Target, DUF393 domain-containing protein (its residues carry no prefix): MNKVYVDQNCSICSSYGEWISKQNNQLVIESHEMLSKQEYELDTLVFKTSSKNYYYSDAVIMSIASLGKFYKLIYILKIFPKKLRDYVYKVLSKNRYLFN
Starting antibody Fv, the first incumbent (heavy-chain residues are prefixed H:, light-chain residues L:, each chain numbered sequentially): VH: EVQLQESGPSLVKPSQTLSLTCSVTGDSISSGFWSWIRKFPGNKLEYMGYIYLNGLANYHPSLKSRISITRDTSKNQHYLQLSSVTTEDTATYYCANLRLDYWGEGTLVTVSA VL: DIVLTQSPATLSVTPGDSVSLSCRASQSTDNPVHWYQQKSHESPRLLIKYDTKLESGIPSRFSGSGSGTDFTLSINSVETEDFGMYFCQQYYDGSITFGGGTKLEIK

Predicted complex (target, then binder):
Amino acid sequence: MNKVYVDQNCSICSSYGEWISKQNNQLVIESHEMLSKQEYELDTLVFKTSSKNYYYSDAVIMSIASLGKFYKLIYILKIFPKKLRDYVYKVLSKNRYLFN
Amino acid sequence: EVQLQESGPSLVKPSQTLSLTCSVTGDSISSGFWSWIRKFPGNKLEYMGYIYLNGLANYHPSLKSRISITRDTSKNQHYLQLSSVTTEDTATYYCANLRLDYWGEGTLVTVSA
Amino acid sequence: DIVLTQSPATLSVTPGDSVSLSCRASQSTDNPVHWYQQKSHESPRLLIKYDTKLESGIPSRFSGSGSGTDFTLSINSVETEDFGMYFCQQYYDGSITFGGGTKLEIK
């Protein structure tokens, strides 16, 4: 059972949760408040599967890729080093409340 | 500001279904997580369940066979149904957000013949 | 499942006393504990979140501490408005659990 944990106080984050759940109704969308203290303090999208948990840019890539078909093209983003992808993710995430 | 108000019958007979409505103002229920809690005589709180963003719900294991939480986003309401009630289901029922920082006023439901 | 055990069940005090309310979890998690107050005929009110963080508008005489399985709500110099029920609460593994509560009453 795959779970995406979102910040419900963030309009963009809630919109992502709504959008991805419409693409796959088997995907569970939970509040980030259900995370452990350590995970909550990372302040990131979290995607959990039965085998592995994903954080930062990997959470976005892997949750979208889990939809299958053309969505697997998102793997192209893995051409970029993880440190770079996560840096870009963190910069964007710091400003996520601007659109509230 | 987010405000919640419970409504429904105050008296239910044993074996019937308890049905309550939570009306939410100040926020859309499709963008948040919404929950039901009850307080028994004797001041014990029980978290009954909550509804996910995608409209599915998560229930307390002891209630799973008789509880249903649903929503109507066009009315900005969410609903509690508890089937096959007994006198042990007599409690004050609250709706709240998942963070439990916004609570409704609560509604007492008595189950008696 | 987590069980939260609060003790004592009832605590009788005189205004001005300092008190500590205990909440013990049945197993250690990395998840925080939150504290709520409920006065007669009112809805619960959040006091402390994430073990130690005082909610906005809550008097500084309230404080939270603890980790692992043992958590404490402290009230320094109890005031008459503080009498009522106190509950601890924890999120864990998709579940939300309340403690059994501690009643703070006037001696």
Every structure described here, and every gain, loss or tie, is a computed estimate, not a laboratory measurement.

The first mutant carries Y to F at position H:52, in CDR-H2. It is computed to be neutral against the starting design, so the incumbent stays. In the incumbent, H:Y52 packs against V28 and E30 and hydrogen-bonds to E30. H:F52 keeps the ring but has no hydroxyl, and it makes only slight contact with V28, I29 and E30. Elsewhere, the backbone of H:S31 gains a hydrogen bond to S14, H:F33 reaches V6 and L:Y91 reaches E33, while H:N54 loses its bond to the backbone of L27. These gains may offset what is lost, which would fit a tie.

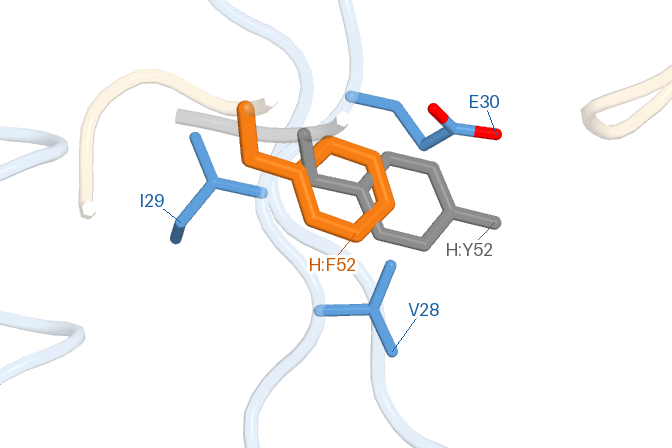
F replaces Y at position H:52, shown with V28, I29 and E30 of the target; the old side chain is gray, the new one orange and the target's residues blue. These views use one predicted model apiece and draw its polar contacts as dashes; the discussion ignores those that don't recur across predictions.

The next mutant has D to T at position L:30, in CDR-L1. The change is predicted to leave binding about where it was, and the incumbent is retained. L:D30 packs against S36 and Q38, hydrogen-bonds to the backbone of Q38, and shares a backbone-to-backbone hydrogen bond with K37. L:T30 keeps only the last of these. That bond does not depend on the side chain, which probably helps explain why the smaller, uncharged residue is tolerated. New contacts to E33 from L:K49, L:Y50 and L:Y91 may also compensate.

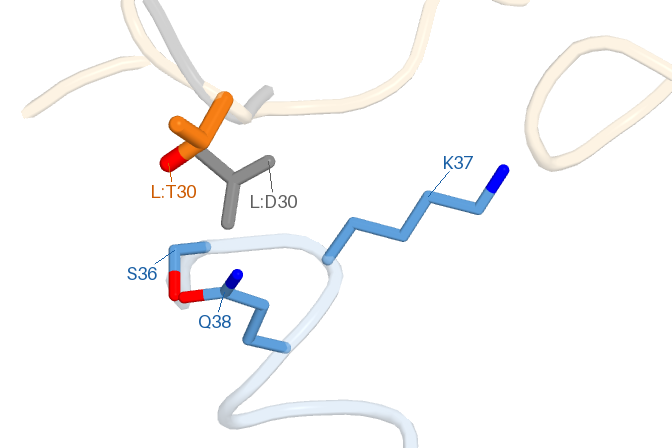
T replaces D at position L:30, near S36, K37 and Q38 of the target.

At position H:98, in CDR-H3, L is exchanged for F. This mutant scores far above the incumbent in the predictions and replaces it. H:L98 packs on M34; H:F98 packs instead on S31 and E33. Around it, L:N31 gains a hydrogen bond to the backbone of M34, L:K49 a salt bridge with E33, and L:Y50 a hydrogen bond to E33. The price is the packing of H:Y52 on V28 and E30 and the bond from H:N54 to the backbone of L27. The larger, aromatic side chain plausibly fills this part of the interface better than leucine does.

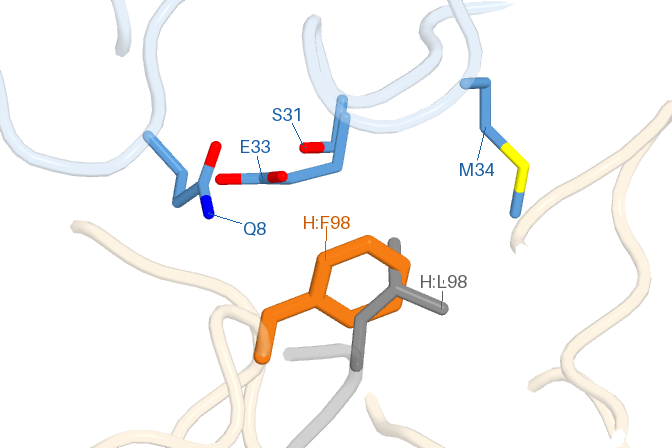
F replaces L at position H:98, with Q8, S31, E33 and M34 of the target drawn.

D to Q at position L:51, in CDR-L2, is the substitution in the following mutant. It is computed to be unfavorable, and the incumbent carrying H:F98 stands. L:D51 forms a salt bridge with K37, a lysine on a target helix. L:Q51 is similar in character but uncharged, and it makes only slight contact with K37. The likely reason for the loss is simple: glutamine cannot supply the negative charge that pairs with the lysine.

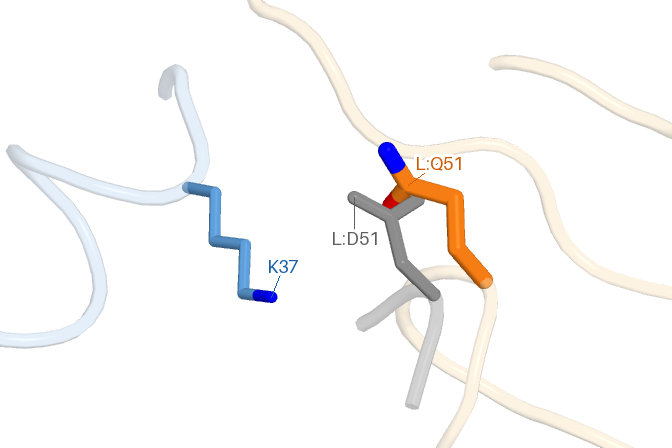
Q replaces D at position L:51, opposite K37 of the target.

Three substitutions arrive together next: F to L at position H:33, R to V at position H:99, and Y to E at position L:92. The mutant scores far below the incumbent, which is kept. Before the change, H:F33 in CDR-H1 packs on V6, Q8, E30 and S31; H:R99 in CDR-H3 makes slight contact with Q8 and E33; and L:Y92 in CDR-L3 lightly touches M34. The model does not place the mutant on the target with any confidence, so there are no new contacts to interpret. The drop belongs to the set as a whole, and this mutant alone cannot divide the blame.

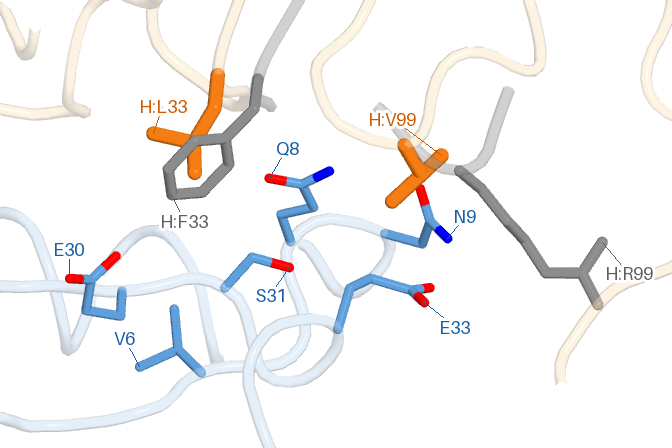
L replaces F at position H:33 and V replaces R at position H:99, shown with V6, Q8, N9, E30, S31 and E33 of the target.

Y to H at position L:50, in CDR-L2, makes the next mutant. It is predicted to improve binding, and it becomes the incumbent. L:Y50 hydrogen-bonds to E33 and Y40 and packs on Y40. L:H50 keeps the packing on Y40, but neither hydrogen bond is present in its model. On paper that is a loss, so the contacts do not explain the gain. What they do show is that histidine, with its smaller aromatic ring, can still sit against the target's tyrosine.

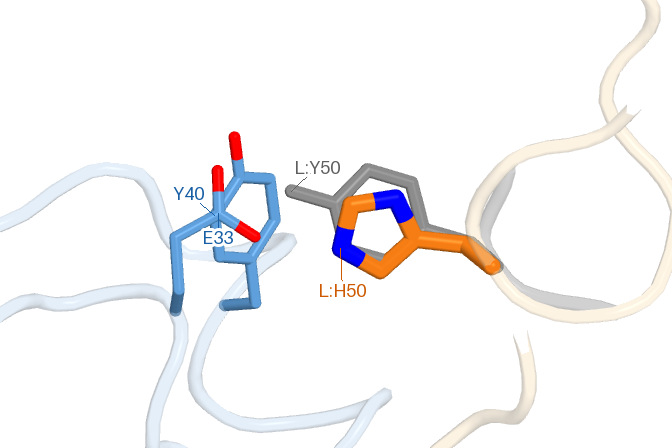
H replaces Y at position L:50, beside E33 and Y40 of the target.

In CDR-H2, Y gives way to F at position H:50. The mutant is computed to be unfavorable, and the incumbent is unchanged. H:Y50 makes only slight contact with M34, and H:F50 has no steady contact with the target at all. The substitution removes one hydroxyl and leaves the ring, so that polar group seems to matter here, although the sparse contacts do not show how.

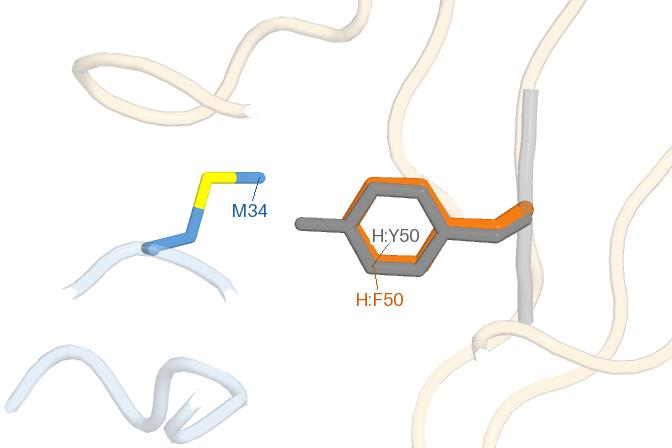
F replaces Y at position H:50, near M34 of the target.

Another triple mutant combines F to G at position H:98, N to Y at position L:31, and S to R at position L:95. It scores far below the incumbent, which remains in place. H:F98 packs on S31 and E33, whereas H:G98 makes only slight contact with Q8. L:N31 gives up its hydrogen bond to the backbone of M34, and L:Y31 packs on L35 and S36 instead. L:S95 touches M34 lightly; L:R95 finds no steady contact. H:R99 gains a salt bridge with E33, but L:D93 loses one with K3. Glycine has no side chain to replace the phenylalanine's packing, which probably contributes, but the three effects cannot be separated.

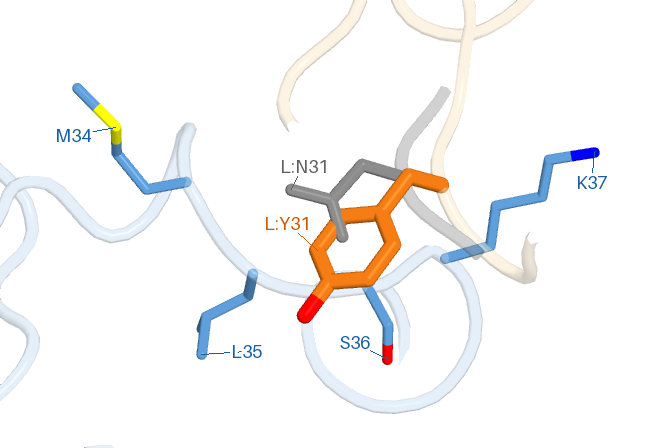
Y replaces N at position L:31, with M34, L35, S36 and K37 of the target drawn.

Y to M at position L:91, in CDR-L3, comes next. This substitution is predicted to impair binding, and the incumbent holds. L:Y91 packs on both E33 and M34, neighbors on a target helix; L:M91 packs on E33 alone. Methionine is hydrophobic but lacks an aromatic ring, and the lost packing on M34 is a plausible cause of the decline.

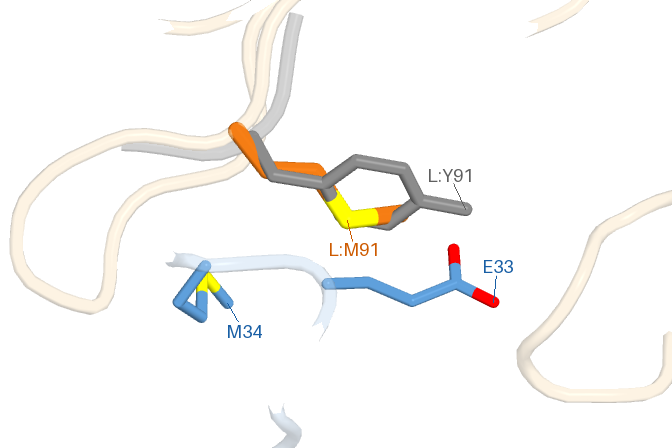
M replaces Y at position L:91, alongside E33 and M34 of the target.

One position along, Y is changed to R at L:92. The mutant scores below the incumbent in the predictions and is not carried forward. Both L:Y92 and L:R92 make only slight contact with M34. Elsewhere there are even additions, with H:F98 packing on M34 and L:D93 hydrogen-bonding to Y5. The listed contacts therefore leave this result unexplained.

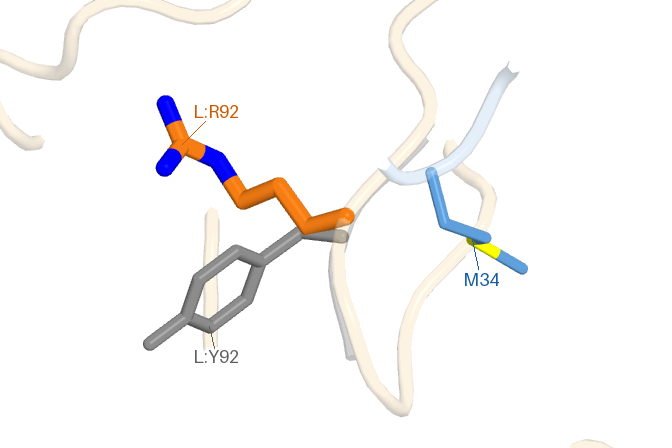
R replaces Y at position L:92, near M34 of the target.

The following mutant tests F to I at position H:33, this time with nothing else altered. It is computed to be unfavorable, so the incumbent keeps its phenylalanine. H:F33 packs on Q8, E30 and S31, while H:I33 packs on Q8 and S31 and no longer on E30. H:F98 gains packing on M34, evidently without making up the difference. Isoleucine is smaller and not aromatic, which likely accounts for the reduced contact.

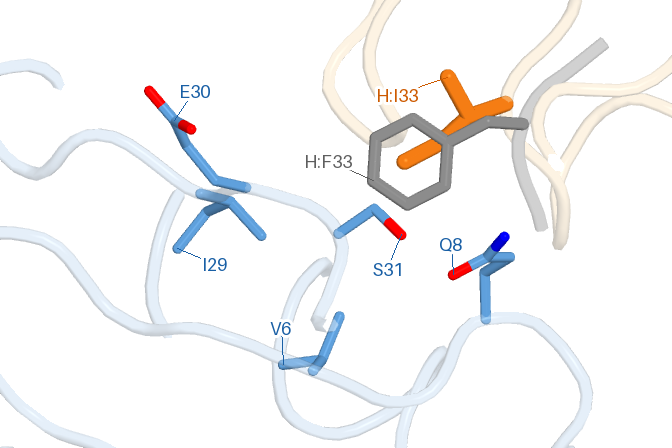
I replaces F at position H:33, with V6, Q8, I29, E30 and S31 of the target drawn.

L to Y at position H:53, R to N at position H:99, and D to T at position L:30 are then combined. The mutant is predicted to improve binding and becomes the incumbent with all three substitutions. In CDR-H2, H:L53 packs only on S14, whereas H:Y53 packs on V6, S14, G17, E18 and I29 and hydrogen-bonds to S14. In CDR-H3, H:R99 lightly touches Q8, N9 and E33, and H:N99 hydrogen-bonds to all three. L:T30 keeps the backbone bond with K37. H:N54 also packs on K22 and L:H50 hydrogen-bonds to E33, while L:K49 loses its salt bridge with E33. Tyrosine's size and mixed polarity probably suit the S14 surface, but the gain belongs to the trio; L:T30 was neutral when tried alone in the starting design.

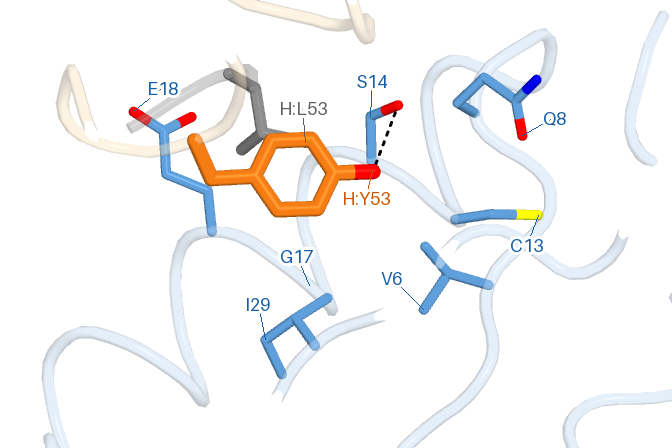
Y replaces L at position H:53, with V6, Q8, C13, S14, G17, E18 and I29 of the target drawn.

Position H:99 changes again, from N to Y, as a single substitution. The mutant scores level with the incumbent, which is retained. H:N99 hydrogen-bonds to Q8, N9 and E33. H:Y99 hydrogen-bonds to Q8, including its backbone, and to H32, and it packs on Q8, N9, H32 and E33. Meanwhile H:F98 loses its packing on E33. More contact from the larger tyrosine may be balanced by the polar bonds given up and by the change at its neighbor.

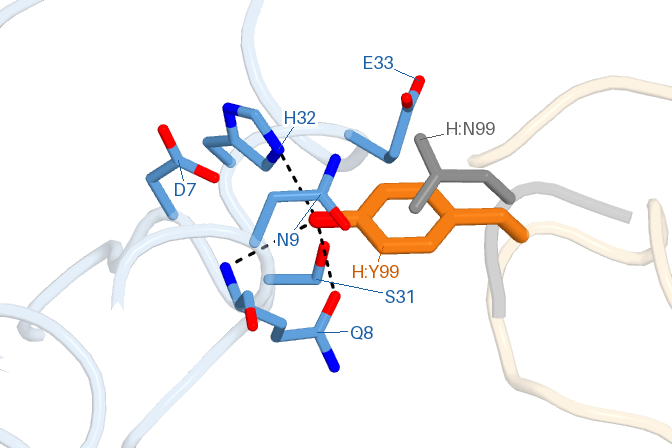
Y replaces N at position H:99, with D7, Q8, N9, S31, H32 and E33 of the target drawn.

The next mutant joins F to M at position H:33, N to Y at position L:31, and P to Y at position L:32. Together they are computed to be strongly unfavorable, and the incumbent stays. H:M33 still packs on Q8, E30 and S31, and its backbone adds a hydrogen bond to Q8. L:N31 loses its bonds to the backbone of M34 and S36, with L:Y31 packing on L35 and S36 instead. L:P32 packs on K37; L:Y32 packs on K37 and Y40 and hydrogen-bonds to E41. H:Y50 and H:Y52 also gain contacts, but H:N54 loses packing on K22, H:F98 loses packing on E33, and H:N99 loses its bond to Q8. Those losses at established contacts may outweigh the additions, though no single substitution can be blamed.

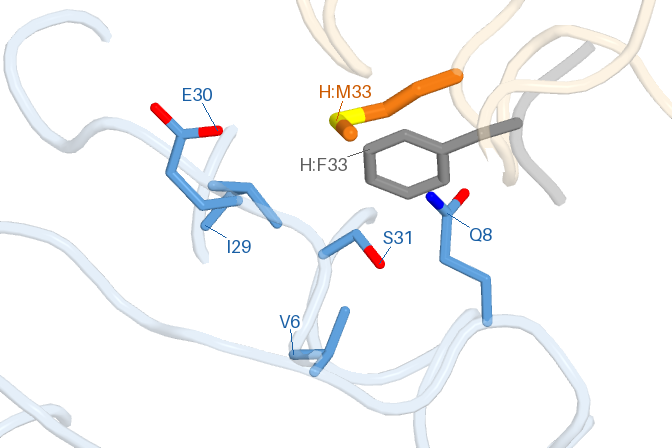
M replaces F at position H:33, with V6, Q8, I29, E30 and S31 of the target drawn.

Y to S at position H:52, N to Y at position H:99, and N to K at position L:31 form another combined mutant. It scores far below the incumbent, which is not displaced. H:Y52 only grazes I29, while H:S52 hydrogen-bonds to that residue's backbone. H:Y99 trades bonds to N9 and E33 for bonds to D7 and H32, keeps a bond to the backbone of Q8, and packs on Q8, N9, H32 and E33. L:K31 keeps the bond to the backbone of M34, loses the one to S36, and packs on L35 and S36. H:N54 loses both its hydrogen bond to S21 and its packing on K22. H:Y99 was neutral on its own in this same incumbent, so suspicion falls on the other two substitutions or on the combination; the contacts do not settle which.

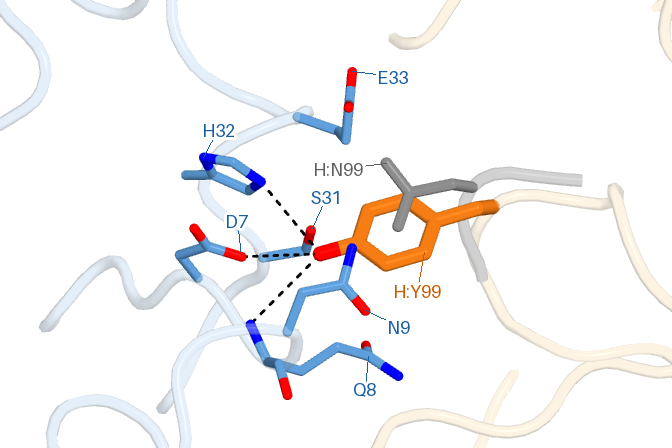
Y replaces N at position H:99 in the mutant that also carries S at H:52 and K at L:31, with D7, Q8, N9, S31, H32 and E33 of the target drawn.

The overall best design is therefore the incumbent with H:Y53, H:F98, H:N99, L:T30 and L:H50, predicted to be far better than the start: VH: EVQLQESGPSLVKPSQTLSLTCSVTGDSISSGFWSWIRKFPGNKLEYMGYIYYNGLANYHPSLKSRISITRDTSKNQHYLQLSSVTTEDTATYYCANFNLDYWGEGTLVTVSA VL: DIVLTQSPATLSVTPGDSVSLSCRASQSTTNPVHWYQQKSHESPRLLIKHDTKLESGIPSRFSGSGSGTDFTLSINSVETEDFGMYFCQQYYDGSITFGGGTKLEIK

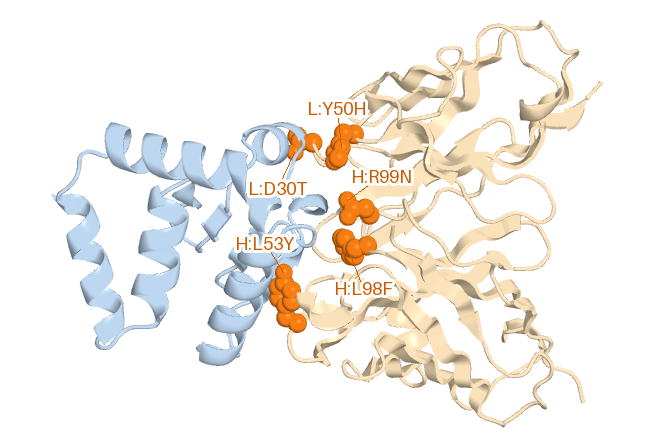
The whole final complex, with the target in pale blue, the binder in pale orange, and the side chains that differ from the start as orange spheres.

What the predictions favor for this target is an aromatic core surrounded by well-matched polar contacts. The clearest single lesson is at H:98, where phenylalanine far outscores leucine; the combined mutant with glycine there fits that picture without proving it. H:33 also favors phenylalanine over isoleucine, and the mutants with leucine or methionine there fare badly too, though in company. At L:91, tyrosine is preferred to methionine, keeping its packing on both E33 and M34. H:50 favors tyrosine over phenylalanine, so a ring alone does not appear to be enough.

Near K37, L:51 needs a negative charge, and glutamine is a poor stand-in. Histidine is favored over tyrosine at L:50, against Y40, for reasons the contacts leave open. At H:53, tyrosine gives broad contact around S14, G17 and E18, but its benefit was only seen alongside other changes. At H:99, asparagine and tyrosine look equivalent in the final background, so a side chain that can hydrogen-bond near Q8 is a sensible choice.

Some positions are more permissive. L:30 accepts threonine, and H:52 accepts phenylalanine, at least in the starting design; serine at H:52 is doubtful, having appeared only in a failing combination. L:31 is best left as asparagine, which bonds to the backbone of M34 and S36: tyrosine and lysine there appear only in mutants that score far lower, but neither was tested alone. Arginine at L:92 is best avoided, even though the contacts do not say why. Above all, the predictions advise against giving up the aromatic packing at H:33, H:98 and L:91 or the charge at L:51, and against counting new contacts as gains when established ones are lost.